# Minibinder design against the IAA9 PB1 domain

The target was the PB1 domain of auxin-responsive protein IAA9 from Oryza sativa subsp. japonica.

Target sequence: ANYVKVKKEGDAIGRKVDLALHSSYDELAATLARMFPTNDHQGEKKMANDDHGDAAGPVVTYEDGDGDWMLVGDVPWDDFARSVKRLKILG

Starting binder sequence: SRLIEAFYRILRENFAFNEEDRREYYERVRRELGSDSPYVILYYQIREVLRQNIEPEVRRMLLRLLREARREAEAEGEPPQ

Computed backbone of the complex, before any changes:
Amino acid sequence: ANYVKVKKEGDAIGRKVDLALHSSYDELAATLARMFPTNDHQGEKKMANDDHGDAAGPVVTYEDGDGDWMLVGDVPWDDFARSVKRLKILG
Amino acid sequence: SRLIEAFYRILRENFAFNEEDRREYYERVRRELGSDSPYVILYYQIREVLRQNIEPEVRRMLLRLLREARREAEAEGEPPQ
């Protein structure tokens, strides 16, 4: 197990994500989207008809081992998984 | 109060939440609401958590606490929206 805390910016209560169960950024993004659904912005919109890449999800940042906040996806997965301290979902 | 302690136990057991953050969390919600009613504050804290997608058993426990917090707030003359 490799648990990392994650929180949506503006939320007071975070979750734990087991990075050991993930092997790619796509898998991580799917987990985060399930944990923090965004139904109040889109309503019941027809996403299949109007997909402008908004399905890519919100920007996610992480704190690395040096305390710097970086963009999730900027390094290979293995380097990320070794360095991440916590995650923050923007917007 | 029994309801408030039950809520924080659920947070400690099921979320990324440390007991030392309890006062800060309470105070943040109190300031945002402009209410000093502990049950109104609890009601909104539970609503916030329920926006996440959580395990059904935990969700059921939180929904029960939500109903109880609403009743207590109403009994104090402070019905939440």

All structures, and all gains or losses in binding, were computed rather than measured.

## Helix 3 and the loops at positions 16 and 52

The first variant combined E48G, V49A, R51N and Q52A, and was predicted to be less sticky toward the target than the starting binder, which remained the incumbent. Binder V49, in helix 3, had rested against target I13. In the following loop, Q52 had hydrogen bonded to the target's I13 backbone and R15 while lying against R15 and F36. Binder E48 and R51 had only grazed target A12 and P37, respectively. The variant could not be placed reliably. Trimming V49 and Q52 probably removed useful contacts, although no mutation was isolated.

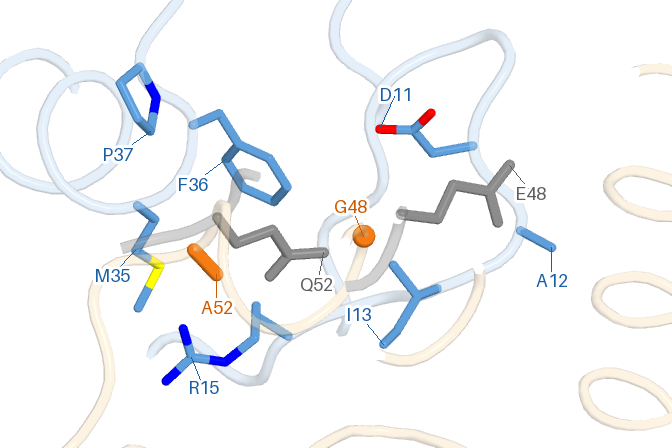
Q52A and E48G near target D11, A12, I13, R15 and F36, with old side chains in gray, new ones in orange and target residues in blue. Here and below, any dashes link polar atoms that lie close in one sampled model; the text follows the consensus of the predictions, so the two can differ.

Calculations indicated that A16V favored complex formation, and this variant became the incumbent. In the loop after helix 1, valine kept alanine's contacts with target K5, G14, R15 and K16, including the main-chain hydrogen bond with G14. Neighboring binder F17 also gained contact with target A12. The branched side chain may have filled the site more fully or steadied an extended backbone against the target.

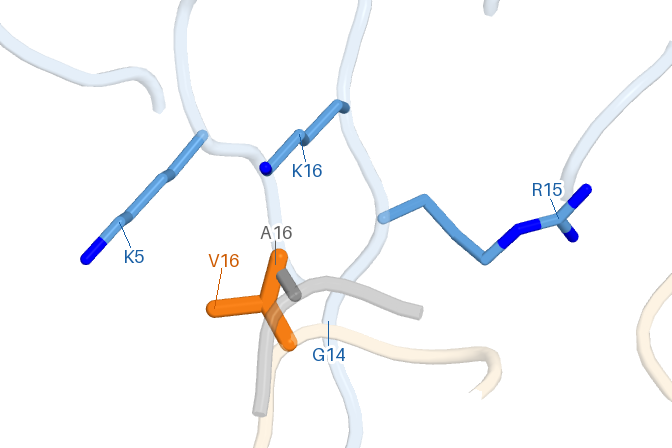
A16V beside target K5, G14, R15 and K16.

Under F15D, V16Y, R51M and Q52E together, predicted affinity fell steeply, and the variant was dropped. No dependable bound structure emerged. Binder F15 had covered target I13 and R15, a role poorly suited to a small, charged aspartate. Tyrosine may have crowded the V16 site, and glutamate could not donate hydrogen bonds as Q52 could, while R51 had only brushed target P37. Any of these changes might have contributed.

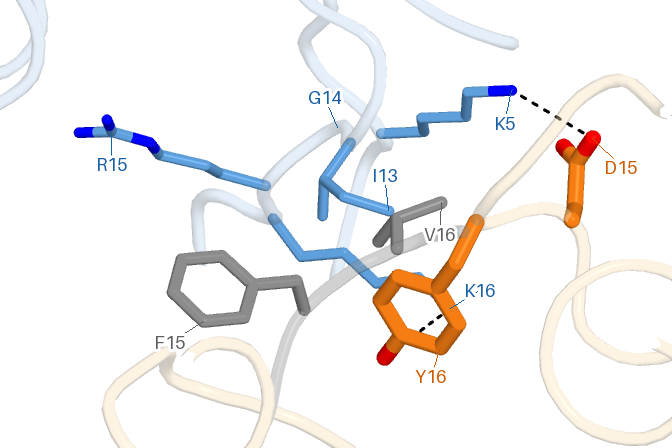
V16Y and F15D with target K5, I13, G14, R15 and K16.

The computed effect of E48D alone was strongly unfavorable, so the incumbent stood. Binder E48 had sat close to the like-charged target D11. Aspartate kept that charge on a shorter side chain, and the model no longer settled on a binding position. The earlier contacts did not explain so large a loss.

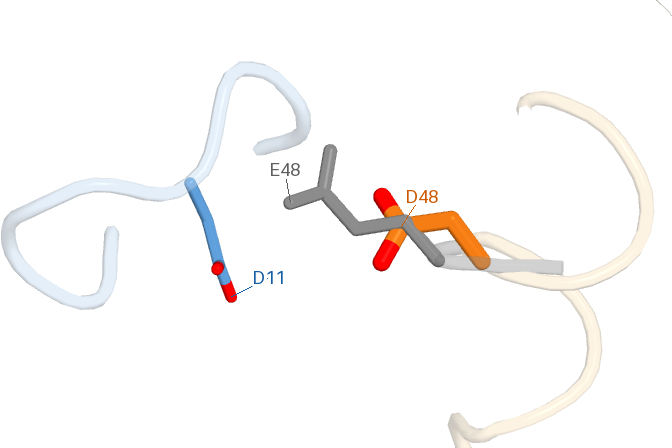
E48D near target D11.

Q52R made the binder stickier in the prediction and was carried forward. Glutamine's hydrogen bonds to target I13 and R15 gave way to a salt bridge with target D11 and packing against I13. Binder D21 also paired with target K7, and binder E48 no longer sat close to D11. These electrostatic gains apparently outweighed the further loss of two hydrogen bonds, from binder R28 to target G10 and from binder N53 to target M35.

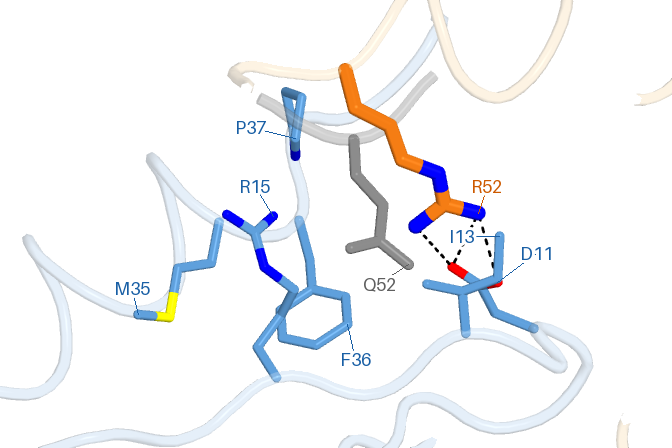
Q52R among target D11, I13, R15, M35, F36 and P37.

## Side chains around target A12, I13 and R15

F17L strongly disfavored complex formation in the calculations and was not kept. The phenylalanine, in the binder's first loop, had touched both target A12 and I13, whereas leucine reached only I13. Both side chains are hydrophobic, so the breadth of the ring probably mattered for covering this nonpolar patch.

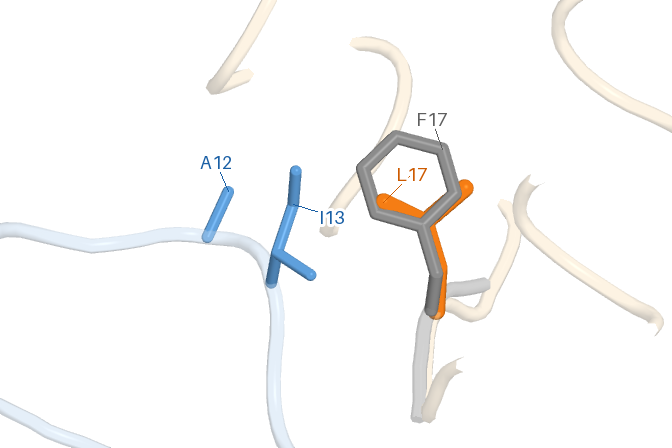
F17L beside target A12 and I13.

With N53Q, modelled affinity dropped sharply, and asparagine stayed. This binder loop residue had hydrogen bonded to target R15 through its backbone, which glutamine could in principle also do, yet the variant had no trustworthy placement. The extra methylene may have disturbed the loop's fit, but the contacts gave no clear reason.

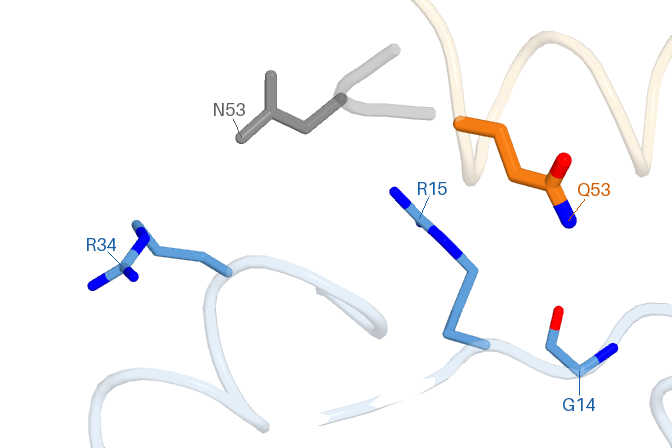
N53Q, with the variant laid onto the earlier design's pose, near target G14, R15 and R34.

The combination of Y25F, R52Q, R67E and Q81N was predicted to be favorable for binding and became the incumbent. The restored Q52 hydrogen bonded to target D11, R15 and the I13 backbone, and nestled against I13, R15 and F36. Binder V49 again met target I13, and binder N53 recovered its main-chain bond with target M35 and packed against it. In helix 2, F25 kept tyrosine's contact with target A12 but not with I13. Binder positions 67 and 81 made no lasting contact before or after. Since arginine had earlier beaten glutamine, the preference at position 52 may have depended on the accompanying mutations.

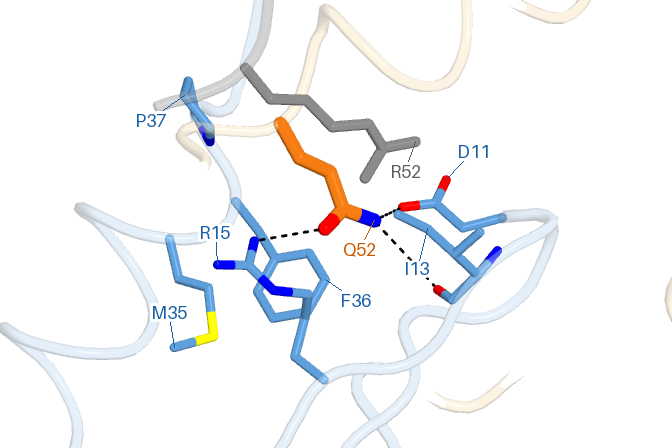
R52Q with target D11, I13, R15, M35, F36 and P37.

Together, V16A, F17A, Q52M and A75E left the binder far less sticky in the model and were discarded. Binder A16 retained target K5 and K16 but lost R15 and G14, including the backbone hydrogen bond, and binder A17 reached only target I13. M52 touched target D11 and I13 without hydrogen bonding, binder N53 let go of target M35, and position 75 in helix 4 stayed out of the interface. Binder D21 switched from target K7 to K5, and binder E55 paired with target R15, but these salt bridges evidently did not compensate.

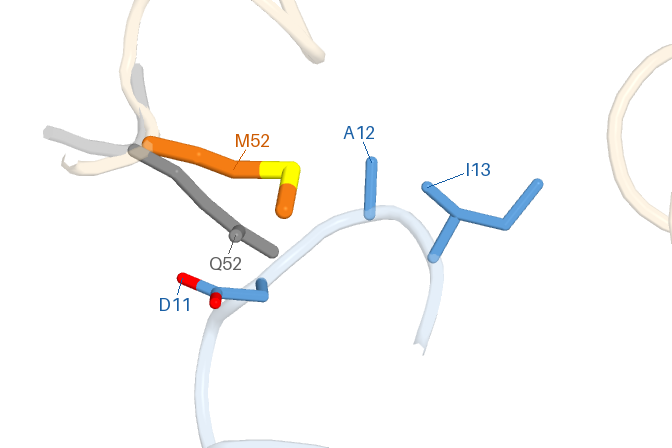
Q52M, with the old binder laid onto the new pose, near target D11, A12 and I13.

Calculations indicated that N18D disfavored complex formation, and the incumbent was retained. Neither residue at this binder loop position made steady contact with the target, so the interface did not explain the result. An added negative charge just ahead of the binder's acidic E19, E20 and D21 might have unsettled the loop.

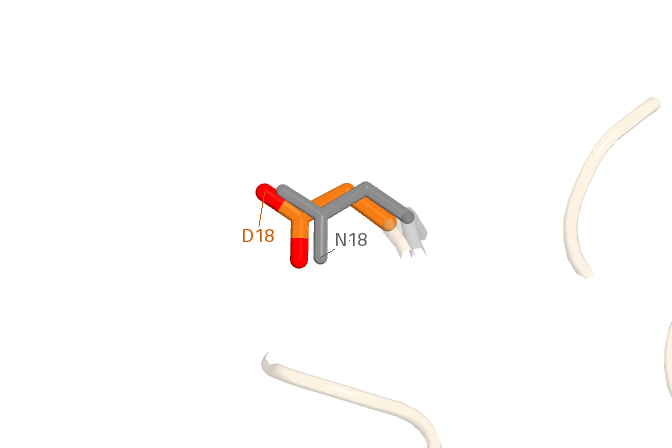
N18D, with no target residue close enough to be drawn.

Under F25D and Q52N, predicted affinity went far down, and neither was kept. Binder D25 still touched target A12, but placed a charge against a nonpolar side chain. N52, one carbon shorter than glutamine, kept only the packing against target I13, suggesting that its amide could not reach the former hydrogen-bond partners. Binder F17 also lost target I13, and binder N53 lost target M35. The two mutations' effects could not be separated.

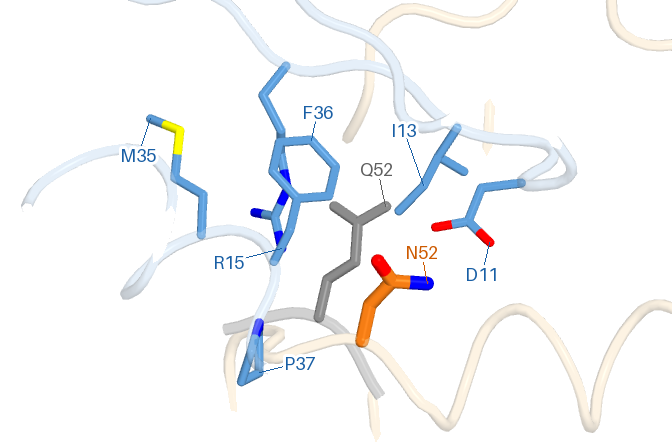
Q52N among target D11, I13, R15, M35, F36 and P37.

## The two binder loops beside target R15

I54E was computed to be highly unfavorable for binding and was set aside. In the loop after helix 3, isoleucine had only skimmed target R15, and glutamate formed no stable contact despite its complementary charge. Elsewhere, binder V16 lost target K16, binder F17 lost target I13, and binder Q52 lost its bond to the I13 backbone. A peripheral change thus seemed to shift how both loops were seated.

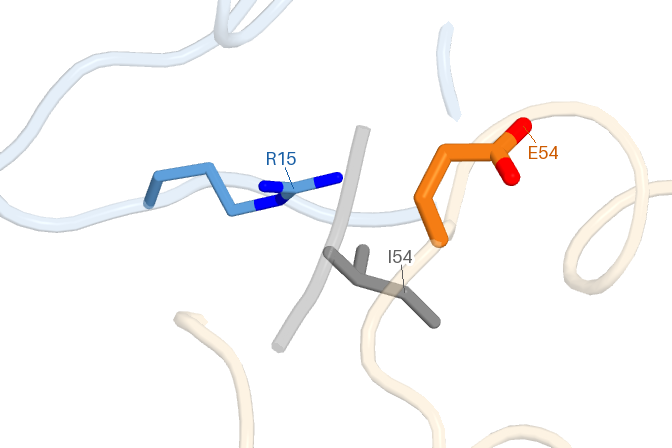
I54E near target R15.

A variant carrying R28Q, R51V, Q52R and I54E was predicted to be much less sticky and did not replace the incumbent. Binder R52 formed a salt bridge with target D11, E54 formed one with target R34, and Q28 preserved the hydrogen bond to the target's G10 backbone. However, V51 made no steady contact, glutamine's network at position 52 was gone, and binder L11 and V49 both came away from target I13. New salt bridges and extra packing from helix 2 appeared to be a poor exchange for those central contacts.

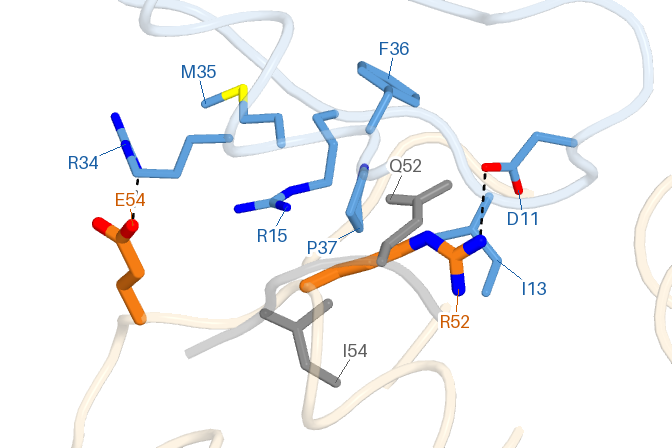
Q52R and I54E with target D11, I13, R15, R34 and F36.

V16L, E48L, Q52A and I54V jointly disfavored the modelled complex by a wide margin and were rejected. The bound arrangement was too uncertain to read. Alanine could not supply the side-chain hydrogen bonds of Q52, and leucine may have fitted less well than valine against target K5 and G14 to K16. Binder E48 and I54 had made only glancing contacts, though their replacement could also have mattered.

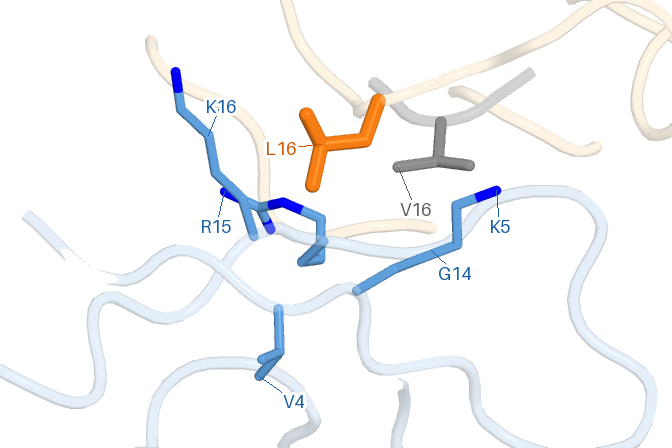
V16L beside target V4, K5, G14, R15 and K16.

With Q52M alone, expected affinity fell a long way, so glutamine stayed. Methionine still lay against target I13 but lost the hydrogen bonds to D11, R15 and the I13 backbone, along with the packing against R15 and F36. Binder V49 and N53 also parted from target I13 and M35, respectively. Methionine is close to glutamine in size, which suggested that the site needed hydrogen bonding as well as reach.

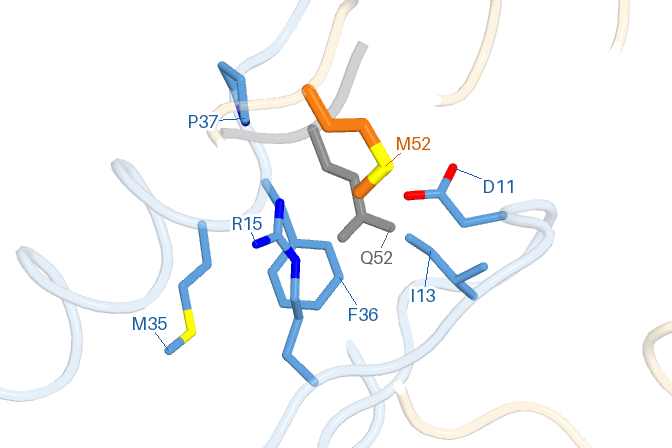
Q52M among target D11, I13, R15, M35, F36 and P37.

The predicted effect of F15Y with F17D was severely unfavorable, and both phenylalanines were retained. Between them, the two rings had covered target A12, I13 and R15, whereas the variant gave no credible complex. Aspartate against the nonpolar A12 and I13 was a plausible cause, consistent with the F17L result, but the added hydroxyl at binder position 15 was not tested separately.

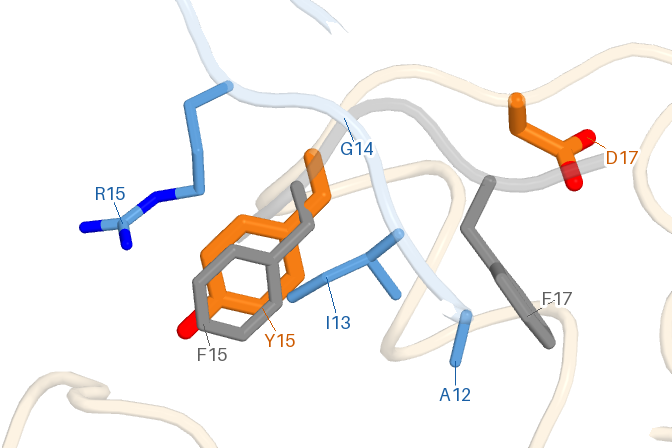
F15Y and F17D with target A12, I13, G14 and R15.

## Helices 2 and 3 facing target G10 and D11

R28L rendered the binder far less sticky in the calculations and was not adopted. From helix 2, arginine had donated a hydrogen bond to the backbone of target G10, which leucine could only brush. Binder Q52 also lost its bond to target D11 and its packing against I13, while binder E48 ended up near the like-charged D11. Although binder F25 gained contact with target I13, a hydrogen-bond donor at position 28 seemed to help align this design with the target loop.

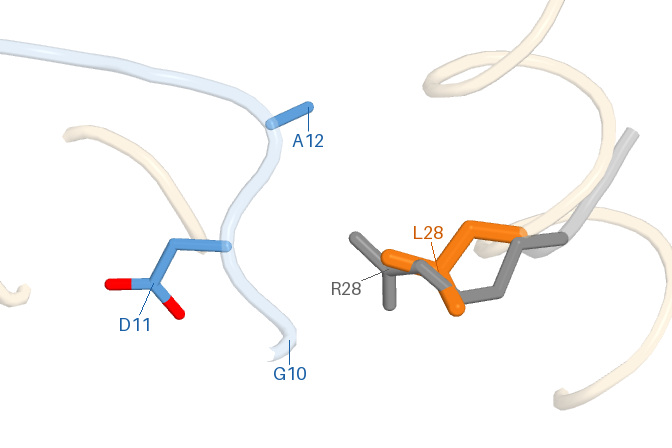
R28L near target G10, D11 and A12.

Calculations indicated that V29I with E48D favored complex formation, and the pair was carried forward. Position 29 in helix 2 had no steady target contact with either side chain. Binder D48 just grazed target A12, where E48 had also brushed G10 and D11, and binder R51 gained a salt bridge with target D11. The shorter acid may have made room for that pairing, while isoleucine may have adjusted the binder's internal packing. E48D alone had fared very badly in an earlier incumbent, so any benefit apparently depended on V29I or the intervening mutations.

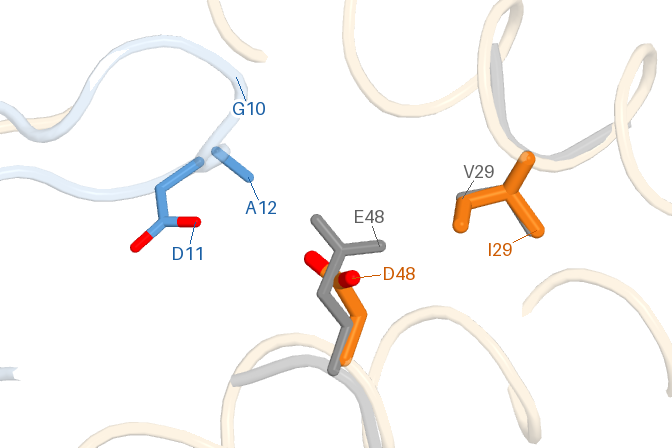
E48D and V29I with target G10, D11 and A12.

Under R51E, predicted affinity dropped heavily, and the incumbent stood. The helix 3 arginine had formed a salt bridge with target D11, whereas glutamate made no lasting contact. Reversing the charge probably turned an attraction to the acidic target residue into a repulsion.

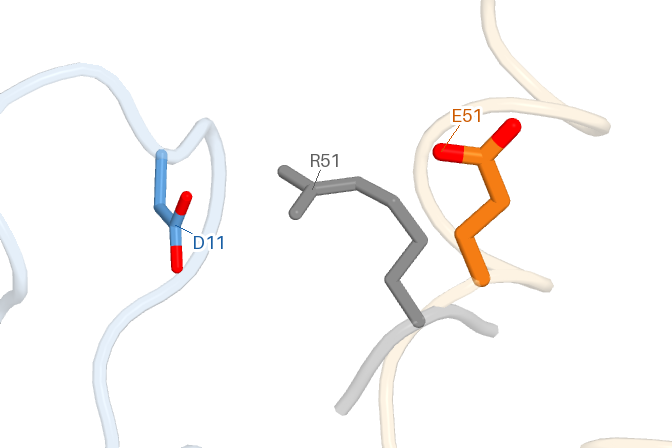
R51E near target D11.

## The whole interface

The best design carried A16V, Y25F, V29I, E48D, R67E and Q81N. It was predicted to bind far better than the start, and its interface was modelled with confidence.

Final binder sequence: SRLIEAFYRILRENFVFNEEDRREFYERIRRELGSDSPYVILYYQIRDVLRQNIEPEVRRMLLRLLEEARREAEAEGEPPN

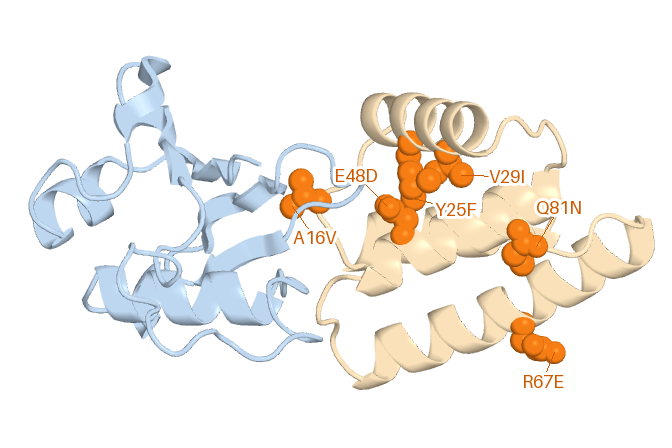
The whole final complex, with the target in pale blue, the binder in pale orange and side chains that differ from the start as orange spheres.

The predictions favored a nonpolar cradle for target A12 and I13, built from binder L11, F15, F17, F25 and V49, with an aromatic ring preferred to leucine at position 17. At binder position 16 they favored a compact, branched valine whose backbone paired with target G14. Binder position 52 did best with a long hydrogen-bond donor: arginine served in one background, while glutamine in the best design linked target D11, I13 and R15. Next to it, binder N53 held the target's R34 to P37 stretch and was preferred to glutamine.

Around that center, the favored design paired binder D21 with target K7, binder R51 with target D11, and binder R28 with the target's G10 backbone. The predictions argued against acids at binder positions 18, 51 and 54 and against nonpolar replacements at 28 and 52. Variants that put acids into the cradle or shortened position 52 also did poorly, though always with other mutations present. Extra salt bridges did not rescue variants that gave up central packing and hydrogen bonds, and aspartate at binder position 48 was favored only in combination.